User: I want to learn what makes a small binding protein better against deoxyribose-phosphate aldolase from Agrobacterium fabrum. The sequence I have may be only one domain of it.
Target: MTMELQRPREAAALTLSLLDLTNLREDCTPQQIATLCQRAHTEFGNTAAICIWPRFVAQARAAFGKDHTIRIATVVNFPSGDLDVATVVAETEAAIGDGADEIDLVIPYRKFMAGDESAVAEMIAAVRKACAAPVLLKVILETGELKDKALIRRASEIAIAEGADFIKTSTGKVAVNATLEAADIMLQAIRDSKKKVGFKPAGGIGTVEDATLYLRLAETIMAPNWAMPSTFRFGASGVLDDVLNVLAGGEPAKAASGY
The starting design is a 91-residue minibinder.
Starting design: MEEDSRKEIYLELKKYLKKGEFKRYDILELLVKFDDVLGEYVEVANKFFKKYFNKLYNGDGDDDSLKKFVKAFIEFMEENFGFDDDDDDDV

Backbone model:
């Protein structure tokens, strides 16, 4: 994608290809996961991944079989960030054994906010070791709880240094999730690192217009056409309806005000 | 309708330039709104953005390059939509 003004259908198609289609409701059922797996295949192309609770990974793997073109992502240390390292490593190993392709790890952000950077580095390093290739590691910073620009920047730097494949804004379980301010900080950290690390804004992205804001920001900071499934994902659920509506020729929903 | 929305965008750009405190994502939000109200001006707008891409594409956070882009955007809007300095009397 270039900095030229983009037509809604082009933005919708890109958003679809970058979507980690998510159901992390506490009351999620096996039938809802079966439906999610089906919805990840559309007449306009597939989502990049699904993102689900660990208890559903084996079900999703059975549904997709040997087909890894739609990735199975799951969460560990989620959402609190408060589990000990050994517990989170065990969660990670179990999810991989059940067929997960990608692990979304929440850092111990409360310890980080209290000044304990080594807790963050230790957690990421341990989970990175459990995520043998080709399993991708995405690291959730919980930017809406960190709030402070310097903390978001520093958490990004630690995660990148410890080998994250992606840095991700949010669990979706707090009052403030993805924001353009946090995305700007995180994308600059990725760019400045000169390492191949992707970006995943998550939570509060409900329309193609919302998604377009993040895509244009990434293009501005990184490069034209930088956003592809290996470098950029959306953690979202309801945006798929708007994506499909736009691709079918409908009018895009308006972006939420205040961004 | 579209004219009113374009005027709002124009006035917000003038306000940002006057205050001198804004980030690239503030301008990107205006660009998304502008995309919705281009009407028949899509080709002219795309030529403008192709010409000024590098100024917006300042990955260093250089405020000077971003300000140059905003000035060019204001001039583009004045040239193509008939705005002038009288339109910014509320900024």
């Amino acid at each position: 994608m270039t900095m030229e003004l983009q037509r809604p259908r082009e933005a919708a198609a890109l958003t679809l290809s970058l979507l980690d289609l998510t159901n992390l409701r506490e009351d999620c059922t096996p039938q809802q996961i079966a439906t999610l797996c089906q919805r990840a295949h559309t007449e306009f192309g597939n989502t990049a991944a699904i993102c689900i609770w660990p208890r559903f990974v084996a079900q999703a793997r059975a549904a997709f079989g040997k087909d890894h073109t739609i990735r199975i992502a799951t969460v560990v240390n989620f959402p609190s960030g408060d589990l000990d390292v050994a517990t989170v490593v065990a969660e990670t190993e179990a999810a991989i054994g059940d067929g997960a392709d990608e692990i979304d790890l929440v850092i111990p952000y409360r310890k980080f906010m209290a000044g304990d950077e080594s807790a963050v580095a230790e957690m990421i390093a341990a989970v990175r070791k459990a995520c043998a290739a080709p399993v991708l590691l995405k690291v959730i910073l919980e930017t809406g709880e960190l709030k402070d620009k310097a903390l978001i920047r520093r958490a990004s730097e630690i995660a990148i240094a410890e080998g994250a494949d992606f840095i991700k804004t949010s669990t979706g379980k707090v009052a403030v999730n993805a924001t353009l301010e946090a995305a700007d900080i995180m994308l600059q950290a990725i760019r400045d690192s000169k390492k191949k690390v992707g970006f995943k804004p998550a939570g509060g992205i409900g329309t193609v217009e919302d998604a377009t804001l993040y895509l244009r920001l990434a293009e501005t900071i990184m490069a034209p056409n930088w956003a592809m499934p290996s470098t950029f994902r959306f953690g979202a659920s309801g945006v798929l309806d708007d994506v499909l509506n736009v691709l079918a020729g409908g009018e895009p929903a308006k972006a939420a005000s205040g961004y | 309708m579209e004219e009113d929305s374009r005027k709002e965008i124009y006035l917000e750009l003038k306000k940002y330039l006057k205050k001198g405190e804004f980030k690239r994502y503030d301008i990107l939000e205006l660009l998304v709104k502008f995309d919705d109200v281009l009407g028949e001006y899509v080709e002219v707008a795309n030529k403008f953005f192709k010409k000024y891409f590098n100024k917006l594409y300042n990955g260093d956070g250089d405020d000077d390059s971003l300000k140059k882009f905003v000035k060019a955007f204001i001039e583009f809007m004045e040239e193509n939509f008939g705005f002038d300095d009288d339109d910014d009397d509320d900024v």
How does it sit on the target?

Model: That can't be said with any trust: the modelling settles on no reliable placement, so no starting contact can be described. Everything here, structures and binding outcomes alike, comes from computation, not from the bench.

User: The first design changes two residues in the binder's helix 2: E29P and V32L. Can this pair be regarded as beneficial for engagement of the target?

Model: The old E29 and V32 have no readable contacts. Yes, the pair is predicted to be beneficial, by a plain margin, and both changes are carried forward. A trustworthy pose now appears, with P29 against the target's L213 and L32 against its T212 and L213. A likely reason is that two greasy side chains suit the greasy L213, though the pair can't be split.

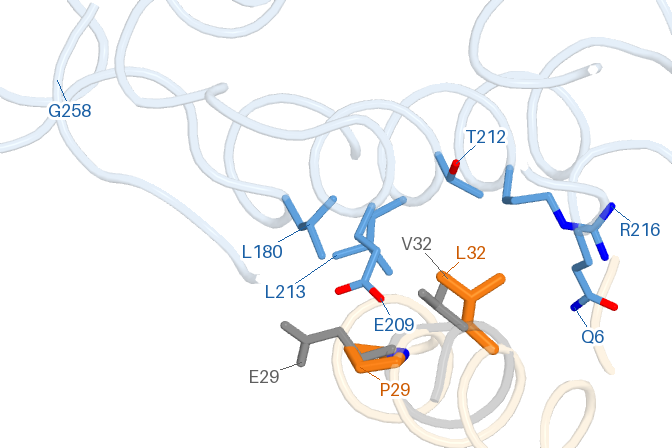
Close-up of E29P and V32L near the target's L180, E209, T212 and L213, with the old side chains gray, the new ones orange and the target's residues blue. Dashes in these pictures mark polar contacts in a single prediction; only those that persist from model to model count as bonds in the text.

User: Next come L28M in helix 2, with F49L and Y57F in helix 3. Which direction does the predicted affinity for the target move?

Model: In the parent sequence, L28 lies against the target's L213, R216 and L217, F49 against M1, and Y57 against T220. Downward, and by a lot, in the prediction. The parent stays. No dependable pose remains, so the contacts can't show which of the three changes does the harm.

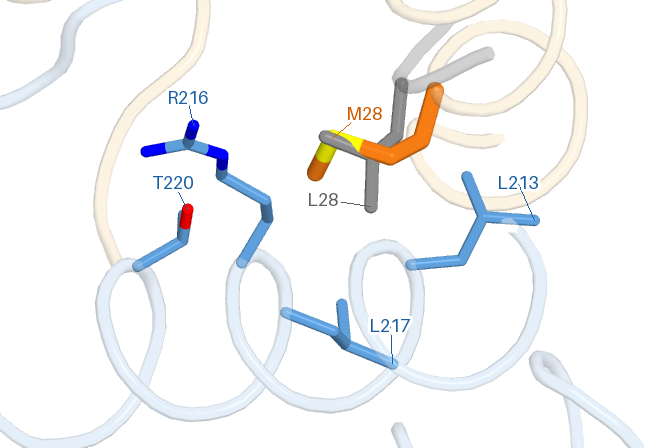
Close-up of L28M near the target's L213, R216, L217 and T220.

User: Now R24E in helix 2 and A45L in helix 3. Summarise the predicted binding consequence.

Model: R24 forms a salt bridge with the target's D184 and lies along L217 and T220; A45 has no lasting contact. Much reduced binding is predicted, and the parent stays. The placement is lost. R24E probably hurts by setting a negative charge where D184 is already negative, but A45L could contribute.

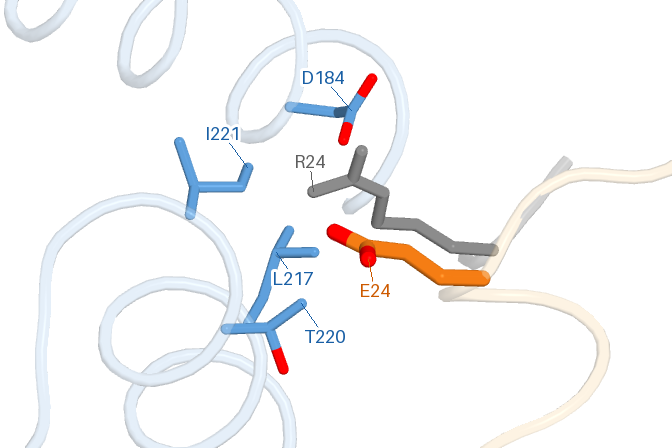
Close-up of R24E, laid onto the earlier design's pose, near the target's D184, L217, T220 and I221.

User: The next design has D35S at the end of helix 2, plus F49L and Y57D in helix 3. Give me a call: keep, cut, or indifferent?

Model: D35 touches the target's Q6, F49 touches M1, and Y57 touches T220. Cut; binding is predicted to worsen greatly, and the parent is unchanged. With three changes and no reliable pose, the contacts don't explain the loss.

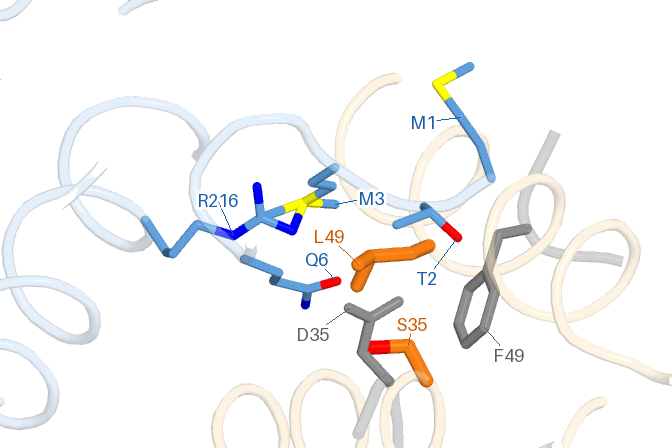
Close-up of D35S and F49L, laid onto the earlier design's pose, near the target's M1, M3, Q6 and R216.

User: Two neighbours at the end of helix 2 change next: D35E and D36R. Is the target expected to be bound less tightly?

Model: D35 rests on the target's Q6, while D36 has no steady partner. No, far more tightly, according to the prediction, and both changes are carried forward. The binder shifts on the surface. E35 now forms salt bridges with the target's R7 and R216, and R36 forms one with E209 while also touching P8. The gain probably comes from matching opposite charges, even though R36 also lies near the positive R216.

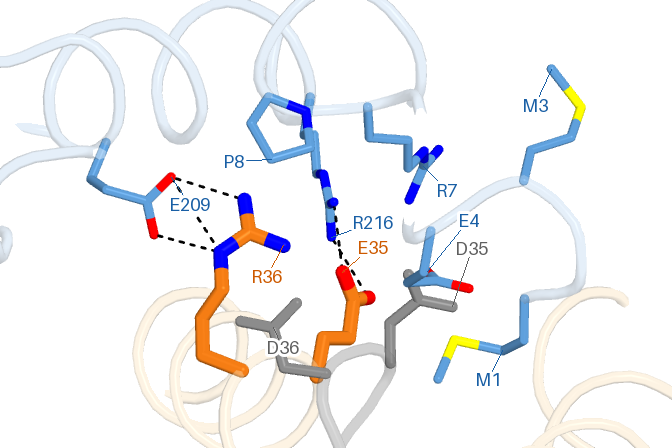
Close-up of D35E and D36R near the target's R7, P8, E209 and R216.

User: Next, E21R in a loop and F49L in helix 3. Is this variant a predicted improvement over the parent sequence?

Model: In the shifted pose, neither E21 nor F49 holds a steady contact. No, it's a step backward in the prediction, a plain one, so the parent stays. R21 still reaches nothing, and L49 only grazes the target's Q6. The binder moves again: R24 gains L217 and I221, but L28 loses L213 and R216. That loss around L28 may matter, though neither change can be singled out.

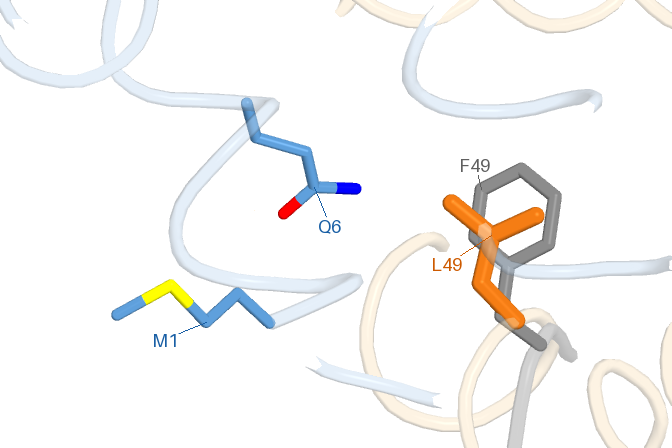
Close-up of F49L near the target's M1 and Q6.

User: Now E8K in helix 1 and R36Y in helix 2. Can they be regarded as beneficial for engagement of the target?

Model: E8 touches nothing on the target. R36 has its salt bridge with E209 and also lies against P8. No, the pair is predicted to be detrimental, by a plain margin, and the parent is kept. K8 still touches nothing, while Y36 rests on Q6 and E209. Tyrosine carries no charge to pair with E209, which probably costs more than its ring returns.

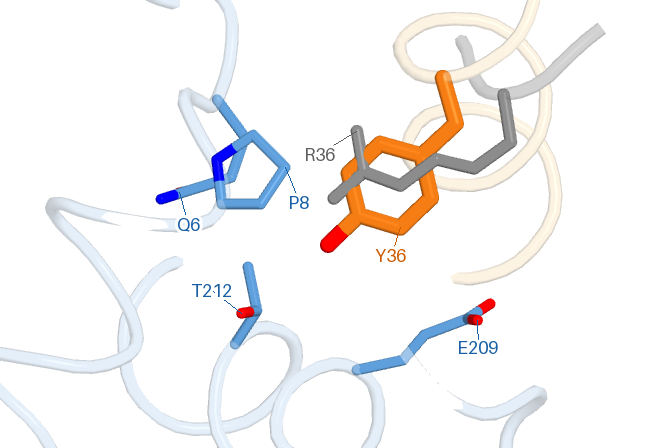
Close-up of R36Y near the target's Q6, P8, E209 and T212.

User: Two helix 2 leucines change together: L28F and L32I. Which direction does the predicted affinity move?

Model: L28 lies against the target's L213, R216 and L217; L32 against E209, T212 and L213. Downward, steeply, in the prediction, and the parent stays. The pose is no longer reliable. Both replacements are still greasy, so perhaps shape matters here, but the contacts can't confirm it.

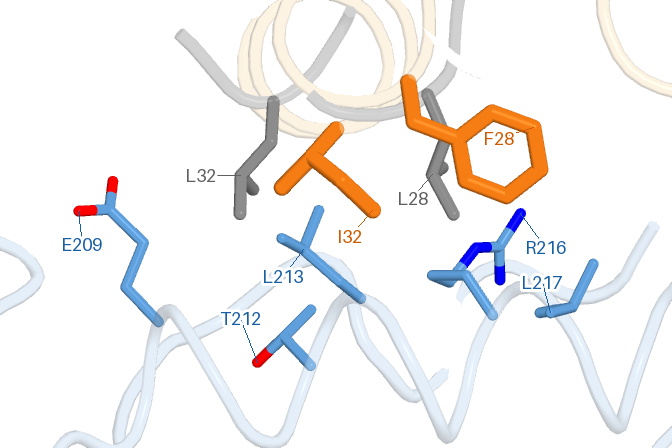
Close-up of L28F and L32I near the target's E209, T212, L213, R216 and L217.

User: Next are E12P in helix 1, L32N in helix 2 and F49A in helix 3. Summarise the predicted binding consequence.

Model: L32 sits against the target's E209, T212 and L213; E12 and F49 have no steady contacts. Strongly reduced binding is predicted, so the parent stays. No trustworthy pose survives. Proline tends to disrupt a helix, so E12P may be damaging the binder's own fold, but the other two changes can't be cleared.

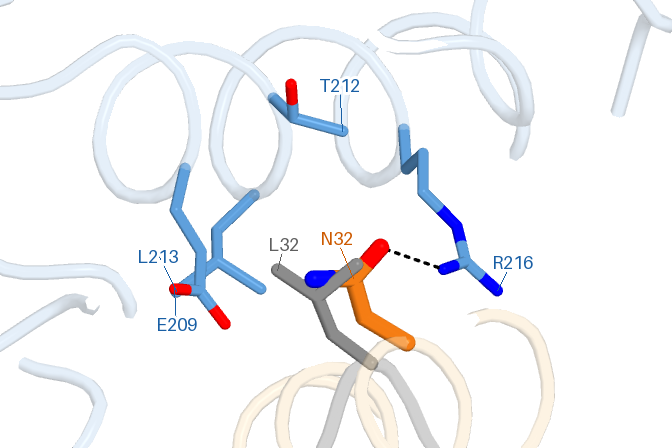
Close-up of L32N near the target's E209, T212, L213 and R216.

User: Another three: L32Q in helix 2, with F49L and N58D in helix 3. Keep, cut, or indifferent?

Model: L32 has the contacts just described, F49 has none that last, and N58 hydrogen-bonds to the target's T220. Keep; binding is predicted to improve plainly, and all three are carried forward. After a shift, Q32's side chain hydrogen-bonds to the backbone of E209 and still touches L213. L49 meets L5, and D58 forms a salt bridge with R191. The added polar and charged pairings probably help, but the credit is shared.

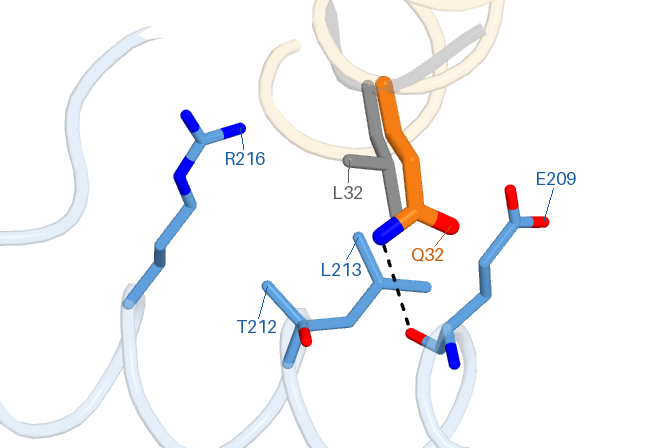
Close-up of L32Q near the target's E209, T212, L213 and R216.

User: Now E35P in helix 2 and Y57W in helix 3. Is the target expected to be bound less tightly?

Model: E35 forms a salt bridge with the target's R216 and touches L5. Y57 hydrogen-bonds to E219 and lies against T220 and P224. Yes, far less tightly, in the prediction, and the parent stays. P35 keeps only Q6, W57 keeps only T220, and D58 loses R191 as the binder shifts. Proline has no charge to offer R216, a likely part of the loss.

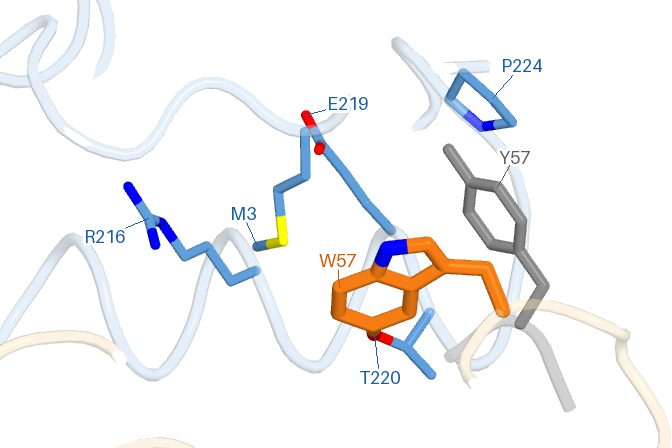
Close-up of Y57W near the target's R216, E219, T220 and P224.

User: Next, E8K returns in helix 1, this time with P29I in helix 2. Is this variant a predicted improvement over the parent sequence?

Model: E8 touches nothing, and P29 lies against the target's L180 and L213. Yes, a plain improvement is predicted, and both changes are carried forward. K8 still has no contact. I29 keeps both leucines and adds Y259, so extra greasy contact is the likely reason. It comes despite D58 losing its bonds to R191 and T220.

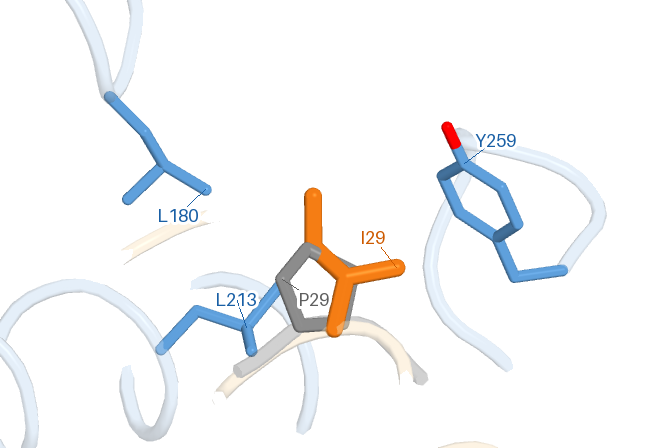
Close-up of P29I near the target's L180, L213 and Y259.

User: Three helix 2 changes follow: Y25D, K33I and E35V. Can they be regarded as beneficial for engagement of the target?

Model: Y25 lies against the target's L180, E181 and D184. K33 has no steady contact. E35 pairs with R216 and hydrogen-bonds to Q6. No, they are predicted to be highly detrimental, and the parent stays. The pose dissolves. D25 would bring a negative charge towards E181 and D184, and V35 can't pair with R216; either could be responsible.

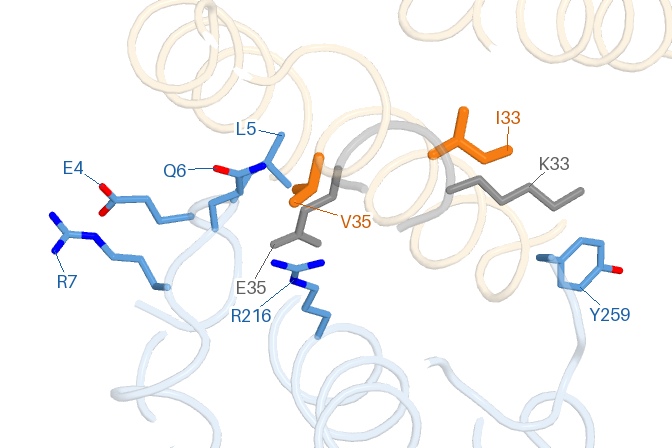
Close-up of K33I and E35V, laid onto the earlier design's pose, near the target's L5, Q6, R216 and Y259.

User: Now K33A and E35D in helix 2, with Y57E in helix 3. Which direction does the predicted affinity move?

Model: K33 is without a contact, E35 holds Q6 and R216, and Y57 lies against T220 and P224. Downward, and far, in the prediction, so the parent stays. A33 gains Y259, and D35 keeps Q6 but loses the salt bridge with R216. E57 ends up near E219, another negative charge. That repulsion and the lost salt bridge are both plausible causes.

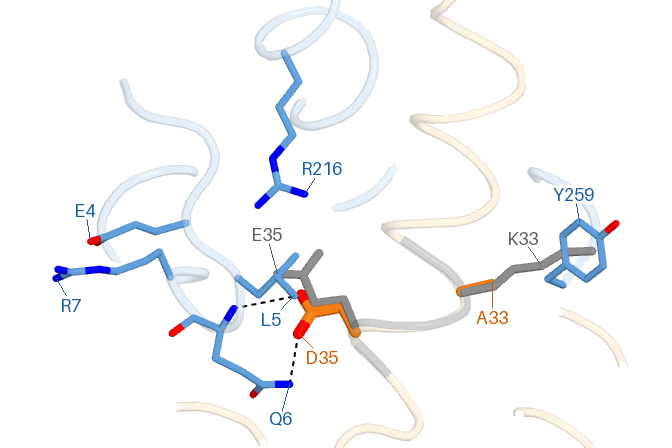
Close-up of K33A and E35D near the target's L5, Q6, R216 and Y259.

User: Next, L28N in helix 2 and D60E in a loop. Summarise the predicted binding consequence.

Model: L28 lies against the target's M3, R216 and L217, and D60 forms a salt bridge with R191. Much reduced binding is predicted; the parent stays. N28 makes only faint contact with L213, R216, L217 and T220. E60 keeps R191 but comes near the like-charged D192. Polar asparagine is probably a poor swap for leucine beside M3 and L217, though D60E may add to the loss.

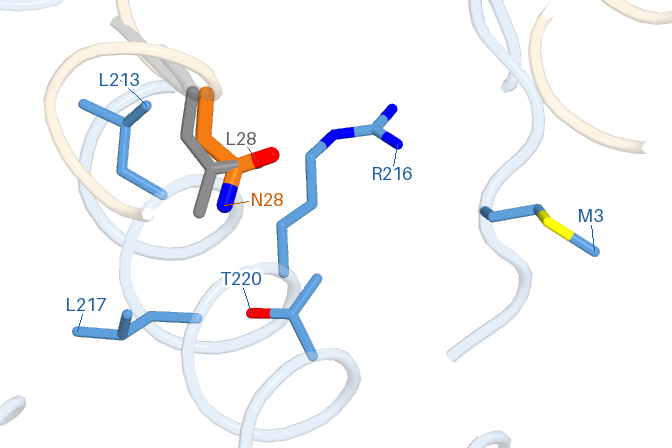
Close-up of L28N near the target's M3, L213, R216 and L217.

User: And K33G with E35V, both in helix 2? Keep, cut, or indifferent?

Model: K33 touches nothing steadily; E35 has its salt bridge with the target's R216 and its bonds to Q6. Cut; binding is predicted to worsen greatly, and the parent stays. No dependable pose is left. Valine can't replace E35's charge, a likely factor, but glycine also loosens helices.

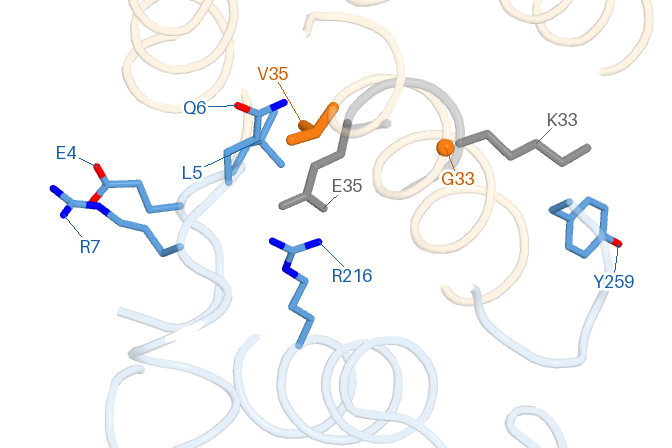
Close-up of K33G and E35V, laid onto the earlier design's pose, near the target's L5, Q6, R216 and Y259.

User: Now R24F and K33F in helix 2, plus V42L in helix 3. Is the target expected to be bound less tightly?

Model: R24 lies along the target's L217 and I221, though close to the like-charged R191. K33 has no steady contact, and V42 touches Q6. Yes, far less tightly, in the prediction, and the parent stays. The placement is lost, so the contacts don't say which change is to blame.

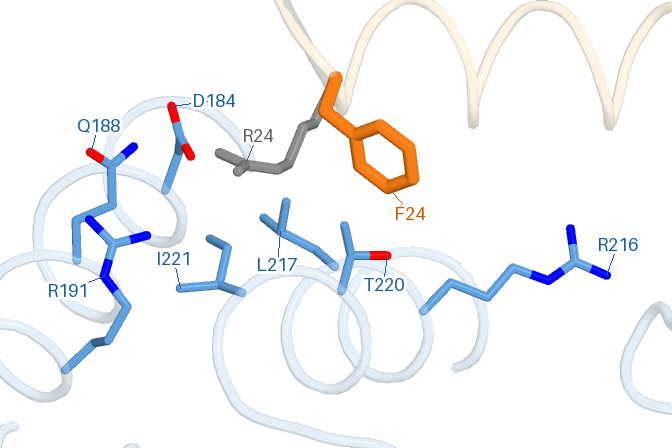
Close-up of R24F near the target's D184, R191, L217 and I221.

User: So which design comes out best overall?

Model: The one that brought in E8K and P29I. Against the start it carries E8K, E29I, V32Q, D35E, D36R, F49L and N58D, and it is predicted to bind far better.
Final design: MEEDSRKKIYLELKKYLKKGEFKRYDILILLQKFERVLGEYVEVANKFLKKYFNKLYDGDGDDDSLKKFVKAFIEFMEENFGFDDDDDDDV

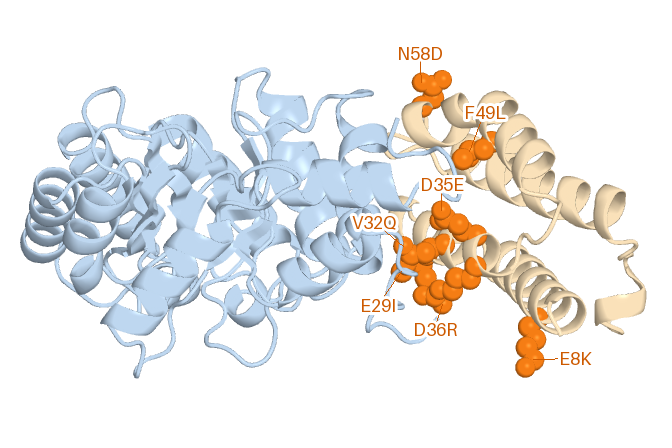
The whole final complex, with the target pale blue, the binder pale orange, and the side chains that differ from the start shown as orange spheres.

User: What does this target want from a binder, then?

Model: The predictions favor a helix 2 that is greasy in the middle and charged at its end. Position 28 favors leucine, against the target's M3 and L217: methionine, phenylalanine and asparagine all fare worse, though always alongside other changes. Position 29 favors a greasy residue facing L180 and L213, with isoleucine also reaching Y259. Position 32 accepts leucine and then glutamine, which bonds to the backbone of E209; isoleucine and asparagine appear only in losing sets.

At the helix end, glutamate at 35 suits R216 and Q6, while serine, proline, valine and aspartate all sit in losing designs. Arginine at 36 suits E209. Earlier in the helix, R24 and Y25 are best left alone, and negative charge there, near D184 and E181, looks risky.

On helix 3, tyrosine at 57 outlasts phenylalanine, tryptophan, aspartate and glutamate, again never tested alone. Leucine at 49 is less certain, since it appears in losing sets as well as a winning one. In the loop after it, D60 pairs with R191.

Avoid negative charge near E219, and be wary of changing K33: it touches nothing steadily, yet every design that replaces it is predicted to do far worse, for reasons the contacts don't settle.